# Shaping a minibinder for a bacterial methyltransferase domain protein

The binder covers a varied surface on its target, a bacterial methyltransferase type 11 domain-containing protein: an N-terminal strand, a helix face, and loops rich in basic and aromatic side chains.

Target sequence: MRLKAKFHKNPKAFKDNFTTQSKAYAAYRPLYPETLFRYLAAECREHKLAWDAGTGNGQSAQKLALYFDQVYATDASSTQILNAFPLENISYAVANEQAPALKRRSVNLITVAQALHWFDTEVFYAEAERVLKRYGVLACWSYKLFRINPDVDREIDCLYKDILGNYWDPERRLVDTGYRTLSFPFREFRAPKIELMSTWDFENMLGFLSSWSAVANYKKRKGSDPIAVILDRLKAVWGEPVEKKNVKWPLSIRVGRIR

Starting minibinder, 91 residues: MLELRRTVDGYEIGLHLYEEDGEIIIVALLEKDGEWIVIRFRVEIEGDEAIFYVEIVAPNNPKFEEPEVFDEMLEIAADPLIEIVEERLRQ

Structure prediction before any mutation:
């Protein structure tokens, strides 16, 4: 006996997935695309509570709030929490890898955006297992070094690897490998390929480079600006400073389900 | 949780089937050349039919919202969807 497929379509299933309402308030950093959060919502049976661990300024939390009834957003930095933009369905708290305010088996989704490399993962994974509902989802991601074109990319790679290599925090290696060197004690499954896109002129790119923690570390130890080492070459390969170029940000994501 | 991977008409298809509170849920990822669509189905079995209720659709390209394109995605996924449901029923 062979089953036959019948599809029951629902126009409401297509909620607006391509909103352009995001503002560039983080002038240099890309915004995570709406499709990432819609995908994560599709992996969850219920949409009552999400925990955004290591929330920073709340970018992910604000997007999750469009799909979940409530978002609990934590960061170890009180400065980050104080500067996060409040929304009625987001509860911000200063917390480490744990979330004692969350009840056992209460959370549909946990997200960790650009933050897993700072966590004690044994502590975090135990907490995730405590608070996630059966079949709850954990998603952790980081973006890889941006790509613009081969000529610009070669100079950026020189700065990132050759000039700044010893000035990155050791945890950066976890990001460079897409978290693949970490254990992930969940039933892992394949996420769709997601790329963040931005558009920069030359000044935008320099601003982003200047924001790197390794640049600050280099300046502190060496007394000079590491960007200056490649600046003339960057100018030469960029062309007109006001020319805008597409910037691609590959996303490394690990996603899994609790049993 | 059951997993199934297939290639149909050049689309890489990944399916996850799980049950919660007596309901069968399938999350389907269809991907080709950097374009993808994720569909969450709730499944009911009636006689010799598996009825796939579309609950959430998450595309990365607005073309997938066009009715003809979306219907094509469902048709491409149909045989793998039946396959994973039949595997579940054998258990």
């Amino acid at each position: 006996m062979r089953l036959k497929a019948k599809f029951h379509k629902n126009p409401k299933a297509f909620k607006d997935n391509f909103t352009t309402q995001s503002k560039a308030y983080a002038a240099y950093r890309p915004l995570y695309p709406e499709t990432l959060f819609r995908y994560l919502a599709a992996e969850c049976r219920e949409h009552k509570l999400a925990w955004d661990a290591g929330t920073g300024n709340g970018q992910s939390a604000q997007k999750l709030a469009l799909y979940f009834d409530q978002v609990y957003a934590t960061d170890a930095s009180s400065t980050q929490i104080l500067n996060a933009f409040p929304l009625e369905n987001i509860s911000y708290a200063v917390a480490n890898e744990q979330a004692p305010a969350l009840k056992r088996r209460s959370v549909n989704l946990i997200t960790v955006a650009q933050a897993l490399h700072w966590f004690d993962t044994e502590v975090f994974y135990a907490e995730a297992e405590r608070v996630l509902k059966r079949y709850g989802v954990l998603a952790c991601w980081s973006y890889k070094l941006f790509r613009i074109n081969p000529d610009v990319d070669r100079e950026i790679d020189c700065l990132y690897k050759d000039i700044l290599g010893n000035y990155w925090d050791p945890e950066r290696r976890l990001v460079d490998t897409g978290y693949r060197t970490l254990s992930f004690p969940f039933r892992e499954f394949r996420a769709p390929k997601i790329e963040l896109m931005s558009t920069w002129d030359f000044e935008n790119m320099l601003g982003f480079l200047s924001s790197w923690s390794a640049v600050a570390n280099y300046k502190k130890r060496k007394g000079s600006d590491p960007i200056a080492v490649i600046l003339d070459r960057l100018k030469a390969v960029w062309g007109e400073p006001v020319e805008k170029k597409n910037v691609k940000w590959p996303l490394s994501i690990r996603v899994g389900r609790i049993r | 949780m059951l997993e199934l991977r297939r290639t149909v008409d050049g689309y890489e298809i990944g399916l996850h089937l799980y049950e919660e509170d007596g309901e069968i849920i399938i999350v389907a990822l269809l991907e080709k050349d950097g374009e993808w669509i994720v569909i969450r189905f709730r499944v009911e079995i009636e006689g010799d039919e598996a009825i796939f209720y579309v609950e959430i659709v998450a595309p990365n390209n607005p073309k997938f919202e066009e009715p003809e394109v979306f219907d094509e995605m469902l048709e491409i996924a149909a045989d793998p969807l039946i396959e994973i449901v039949e595997e579940r029923l054998r258990q």

The binder's fifth strand pairs with target K4, K6 and H8, while its helix packs against target L3, F7 and K9. Its other strands reach target E43, R45, Y135 and the loop around R190. All structures and outcomes here are computed rather than measured, with each change judged by how a model rates the predicted interface.

## 1. N61D

Binder N61 sits in a loop and only grazes target F18. Will a negative charge matter here?

Computed binding goes up sharply, and this becomes the current lead. D61 makes no lasting target contact, but binder H16 and Y18 gain hydrogen bonds to target R257, and binder E31 gains one to the backbone of target K193. The acid may suit this basic surface, though local contacts do not explain the gain.

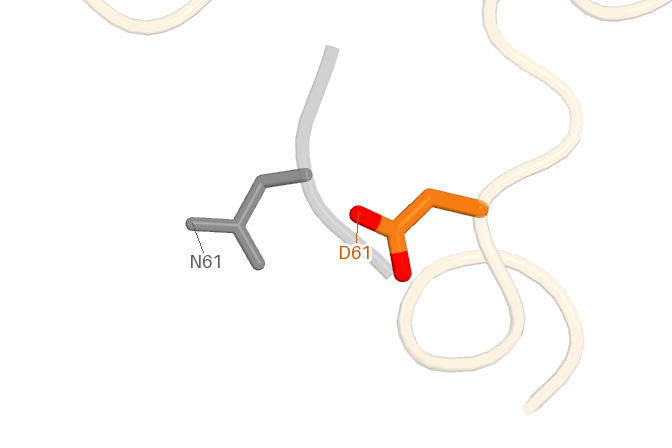
N61D is overlaid with the old side chain gray and the new one orange; target residues, blue in close-ups, are too distant to appear. Each close-up shows one of several predicted models, with close polar atoms joined by dashes; the text follows the consensus of the predictions, so the two can differ.

## 2. H16R+Y18F+R42Q

On binder strand 2, H16 hydrogen-bonds to target E43 and R257, and Y18 touches target Y135 and R257. Binder R42, on strand 4, lies near the like-charged target R45. What happens when all three change?

The variant is a much poorer predicted binder. R16 forms a salt bridge with target E43, binder F18 shifts to target R45, and Q42 has no stable partner. Lost contact with target R257 may contribute, but no single change can be blamed.

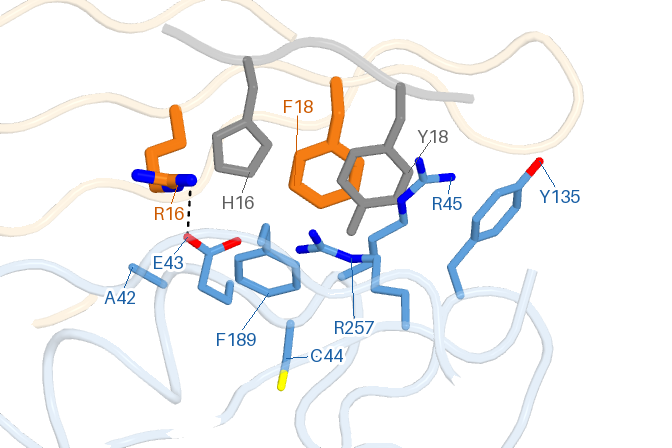
Y18F and H16R appear with target E43, R45, Y135 and R257.

## 3. I56E

Binder I56, on strand 5, rests against target A42. Can glutamate take its place?

The change is predicted to weaken binding greatly, and no reliable placement of the binder emerges. In this sequence, the charge may lack a partner to offset the loss of nonpolar packing.

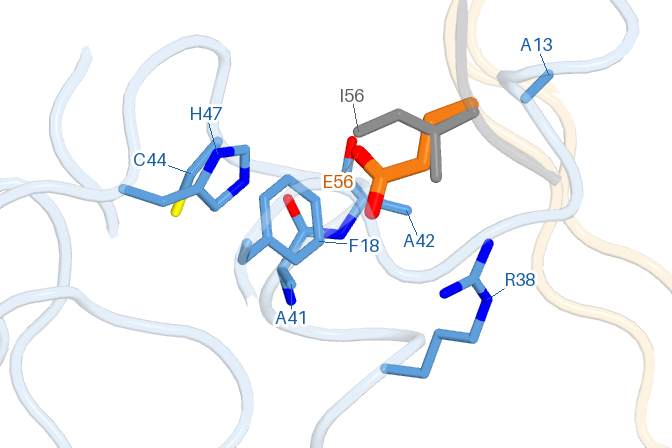
I56E is overlaid on the earlier pose near target A13, R38 and A42.

## 4. T7V+I13V+Y53N

Binder T7 and I13, on strands 1 and 2, have no consistent target contact, while Y53 on strand 5 leans on target H8. How do two valines and an asparagine fare?

They come out far behind in the prediction. N53 hydrogen-bonds to target H8, the valines stay off the interface, and binder H16 loses its bond to target R257. The valines might disturb the binder's sheet, but the cause is unresolved.

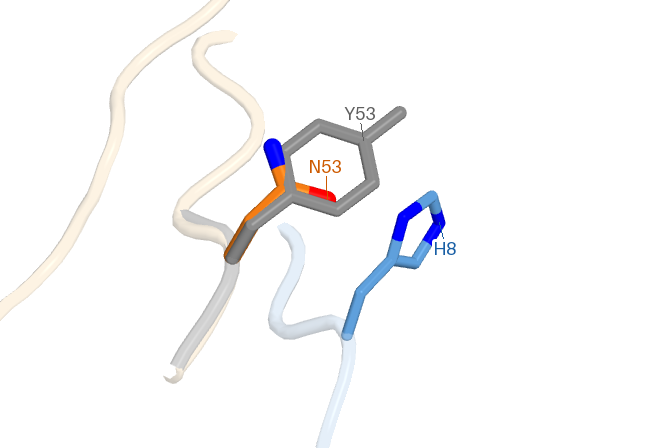
Y53N is overlaid beside target H8.

## 5. H16R+R42Q+I56E

Binder H16 contacts target E43, F189 and R257; binder R42 neighbors target R45; and binder I56 touches target A42. Does glutamate behave differently in this company?

The calculation strongly disfavors the combination and yields no dependable complex. I56E alone did likewise, so the other changes apparently cannot compensate here.

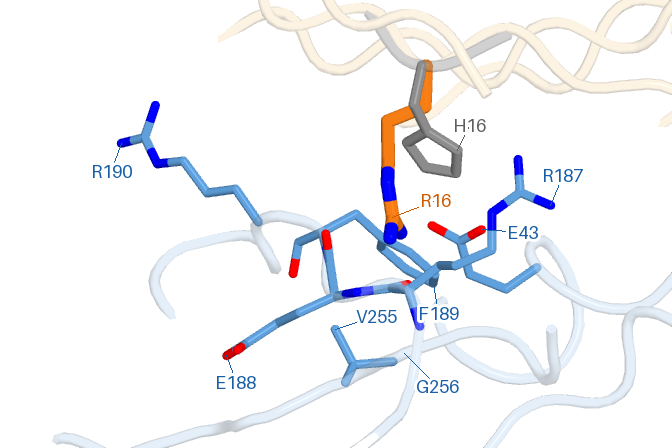
H16R is overlaid on the earlier pose near target E43 and F189.

## 6. E19K+E49K+F64A

The backbone of binder E19, on strand 2, hydrogen-bonds to target Y135. E49 on binder strand 5 brushes target L3, K4 and K6, and binder loop residue F64 brushes target F14. What do two charge reversals and a smaller side chain do?

Computed binding drops steeply. K19 keeps the backbone bond, K49 remains peripheral, and A64 loses touch. Lysines plausibly suit this basic surface less than glutamates, although removing the aromatic ring could also matter.

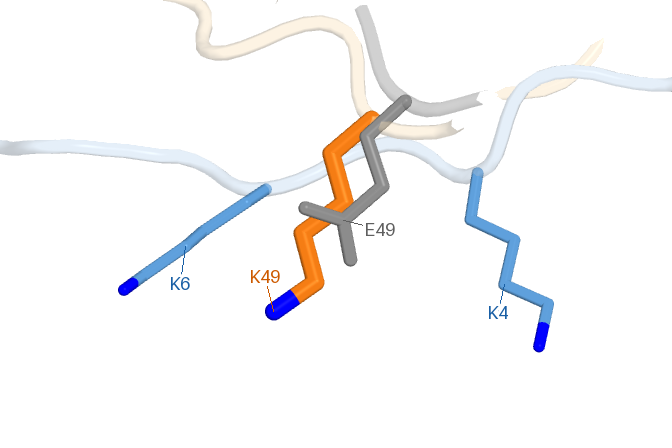
E49K is shown with target K4 and K6.

## 7. E49R+V57L+L74E

Binder E49 is peripheral, but V57 on the same strand pairs with target A13 and packs against target F14. Binder helix residue L74 covers target F7 and K9. How does the interface respond?

This is a far poorer predicted binder, with no trustworthy pose. Glutamate beside target F7 may spoil a hydrophobic patch, and leucine may crowd the strand pairing, but the effects cannot be separated.

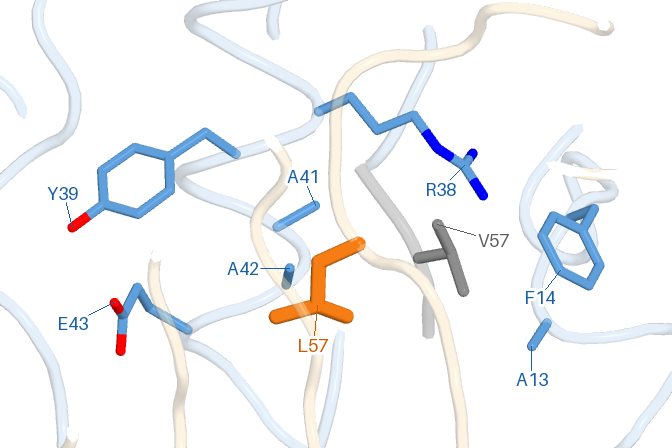
V57L is overlaid on the earlier pose near target A13, F14 and R38.

## 8. R5E+H16R+Y18F

Binder R5, on strand 1, has no settled contact in the current lead. Binder H16 and Y18 both hydrogen-bond to target R257. What if their replacements come with R5E instead of R42Q?

The trio is predicted to strengthen binding and joins N61D in the current lead. E5 forms a salt bridge with target R190, R16 forms one with target E43, and binder F18 retains the packing against target Y135 and R257. The contrast with step 2 points to adding E5, keeping R42, or both; better charge pairing is a plausible reason.

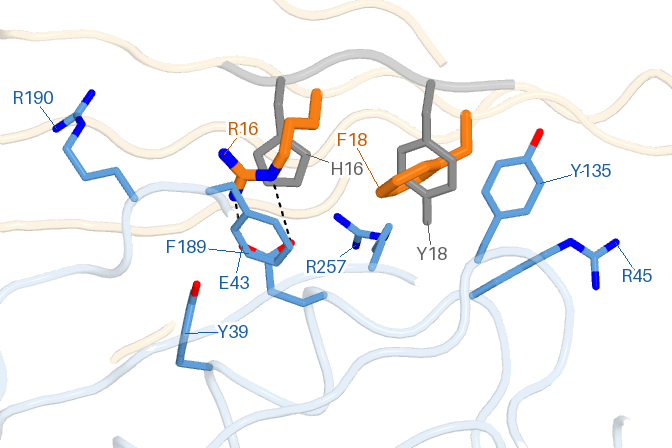
H16R and Y18F appear with target E43, Y135, F189 and R257.

## 9. M1E+R16I+L29V

Binder M1 touches target R187, binder R16 pairs with target E43, and L29 on binder strand 3 lies against target R190 and P192. Will an acidic terminus and two shorter side chains serve?

The variant falls far behind in the prediction, and its position on the target is uncertain. Isoleucine cannot form the salt bridge and valine has less reach, either of which could contribute.

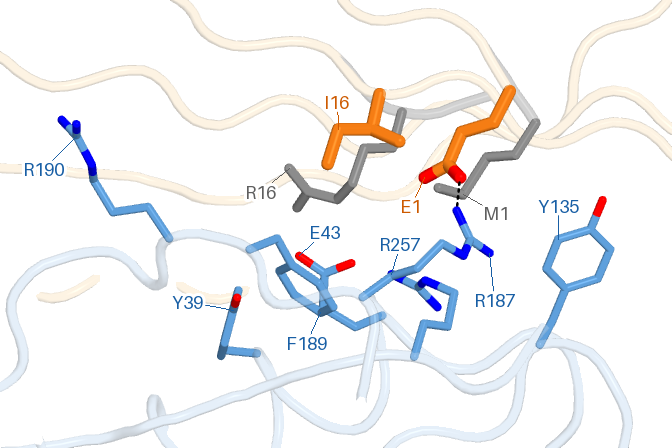
R16I and M1E are shown with target E43, R187 and F189.

## 10. E19F+R42K+D48M

Binder E19 bonds through its backbone to target Y135, and binder R42 skims target N10. Binder loop residue D48 holds target K4 by a backbone bond and a salt bridge. What follows when both acids become nonpolar and arginine becomes lysine?

Computed binding goes down. M48 keeps the backbone bond and packs against target M1 and L3, while F19 and K42 find no regular partners. The new packing may not repay the lost polar contacts.

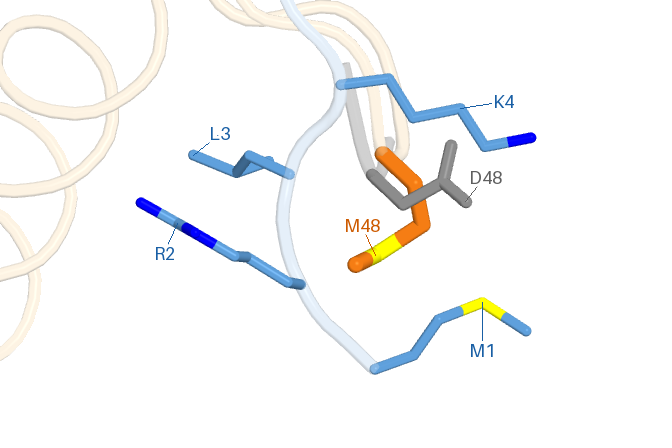
D48M appears beside target M1, L3 and K4.

## 11. I51T

Binder I51, on strand 5, lightly touches target K6 and H8. Does a hydroxyl group make a difference?

Predicted binding is essentially unchanged, so the current lead stays. T51 makes the same light contacts, perhaps because both residues are beta-branched and comfortable in a strand.

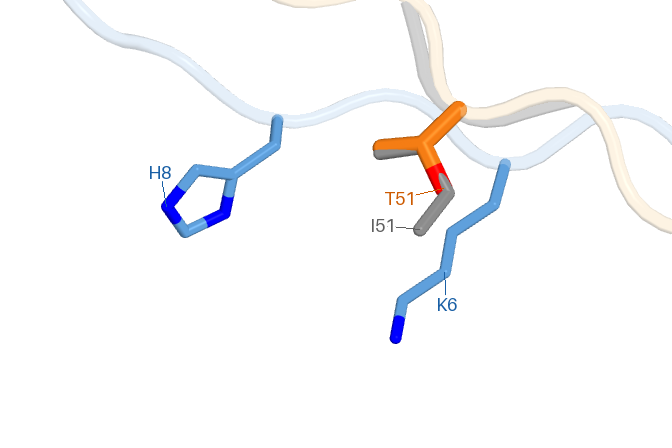
I51T is shown with target K6 and H8.

## 12. F41Y+I56V+P59I

F41 on binder strand 4 meets target F7. On binder strand 5, I56 now touches target K12, F14, R38 and A42, and P59 touches target T35. How does reshaping this packing turn out?

The calculation disfavors it. Y41 still meets target F7, V56 contacts target A13 and F14, and I59 scarcely reaches target T35. Looser contact with the target helix is one possible cause.

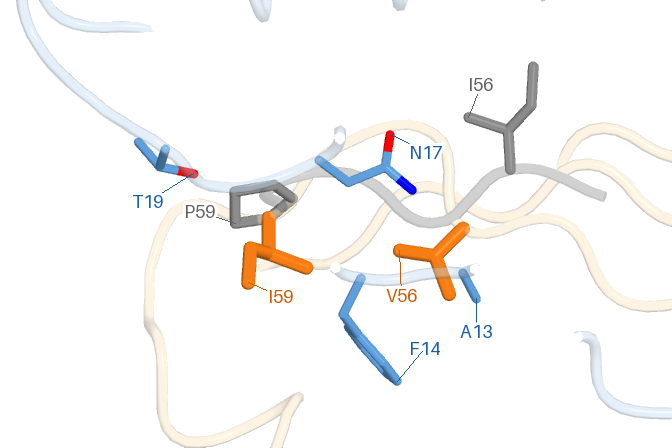
I56V and P59I are overlaid near target A13, F14 and N17.

## 13. F18W+E31L+I56S

Binder F18 packs against target Y135 and R257, E31 on binder strand 3 pairs with target R190, and binder I56 spans target F14 and A42. What comes of a larger ring, a lost charge and a small polar residue?

The result is a poorer predicted binder. W18 keeps the same partners, L31 only grazes target R190, and S56 retains just target A42. Binder E3 and E5 also lose salt bridges, so reduced charge pairing and packing may both count.

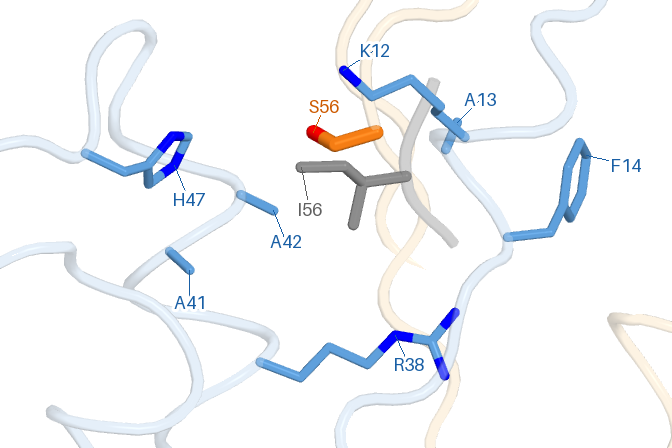
I56S appears with target F14, R38 and A42.

## 14. R42Q+Y53N+I56E

Binder R42 skims target N10, binder Y53 rests on target H8 and N10, and binder I56 touches target K12, F14, R38 and A42. How do these familiar changes act together on the current lead?

They come out ahead in the prediction, and all three are kept. E56 forms a salt bridge with target K15 while still touching target A42. N53 hydrogen-bonds to target H8, and Q42 brushes target R45. Finding a lysine partner may explain why glutamate is accommodated here, unlike in steps 3 and 5, though no change earns the credit alone.

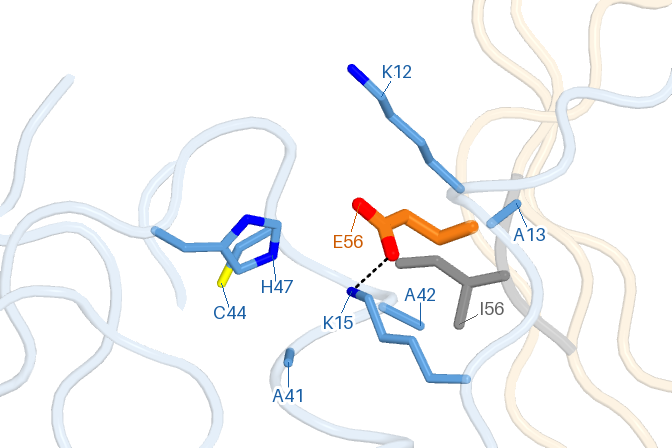
I56E is shown with target K12, K15 and A42.

## 15. R16S+E20Y+F52V

On binder strand 2, R16 pairs with target E43, and E20 touches target R45 and Y135. Binder F52 joins the strand pairing and packs against target A5 and F7. Can these sites take differently sized side chains?

Computed binding falls sharply, leaving no credible pose. Serine gives up the salt bridge and valine probably covers target F7 less well, but their shares of the loss, and tyrosine's, are unknown.

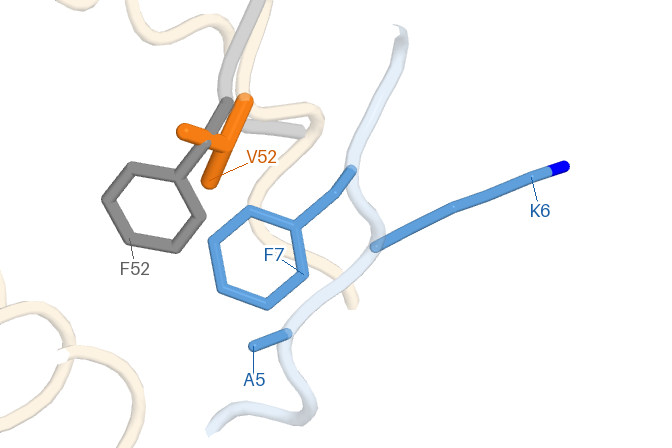
F52V is overlaid on the earlier pose near target A5, K6 and F7.

## 16. F18R+A50F+V54Y

Binder F18 lies against target R257. On binder strand 5, A50 and V54 pair with the target backbone and touch target L3 and K9, respectively. What do an arginine and two new rings bring?

They are strongly disfavored by the calculation, which cannot place the binder with confidence. The rings may crowd the paired strands, and arginine may repel target R257.

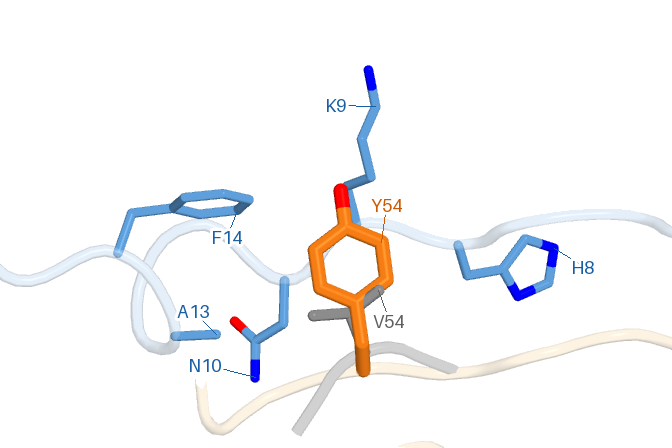
V54Y is overlaid on the earlier pose near target H8, K9 and F14.

## What this target wants from a binder

The best design comes from step 14 and carries R5E+H16R+Y18F+R42Q+Y53N+I56E+N61D. It is a far better predicted binder than the start, with a confidently modelled interface.

Final sequence: MLELERTVDGYEIGLRLFEEDGEIIIVALLEKDGEWIVIRFQVEIEGDEAIFNVEEVAPNDPKFEEPEVFDEMLEIAADPLIEIVEERLRQ

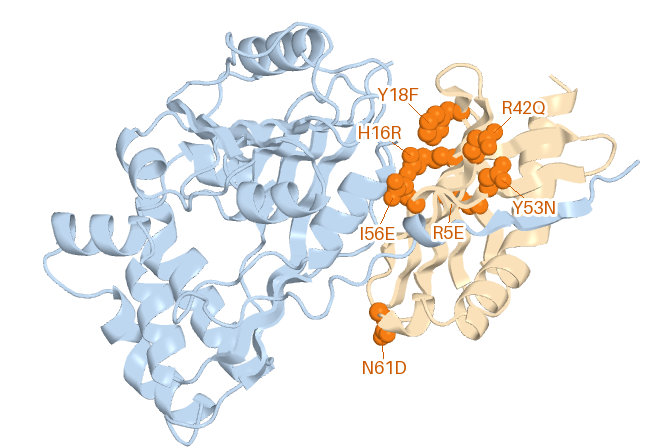
The final complex shows the target in pale blue, the binder in pale orange, and changed side chains as orange spheres.

The predictions favor a binder strand whose positions 48, 50, 52 and 54 pair with the backbone of target K4, K6 and H8, with V57 meeting target A13. Compact side chains appear to suit positions 50 and 54. Hydrophobic binder residues F41, F52, L74, A78 and L81 surround target F7, while binder W36, never varied, covers target Y39 and P192.

Around this core, the predictions favor complementary charges: binder acids at 23, 31, 48, 56 and 71 face target R45, R190, K4, K15 and K9, respectively. Binder R16 meets target E43, and an aromatic ring at binder position 18 lies against target R257. Aspartate at 61 is the only individually demonstrated predicted gain, despite lacking a direct contact.

Combinations that remove paired acids, shrink position 16, enlarge the strand's compact residues, or put charge beside target F7 are disfavored. Glutamate at 56 depends on its setting, and is favored only in the design where it reaches target K15.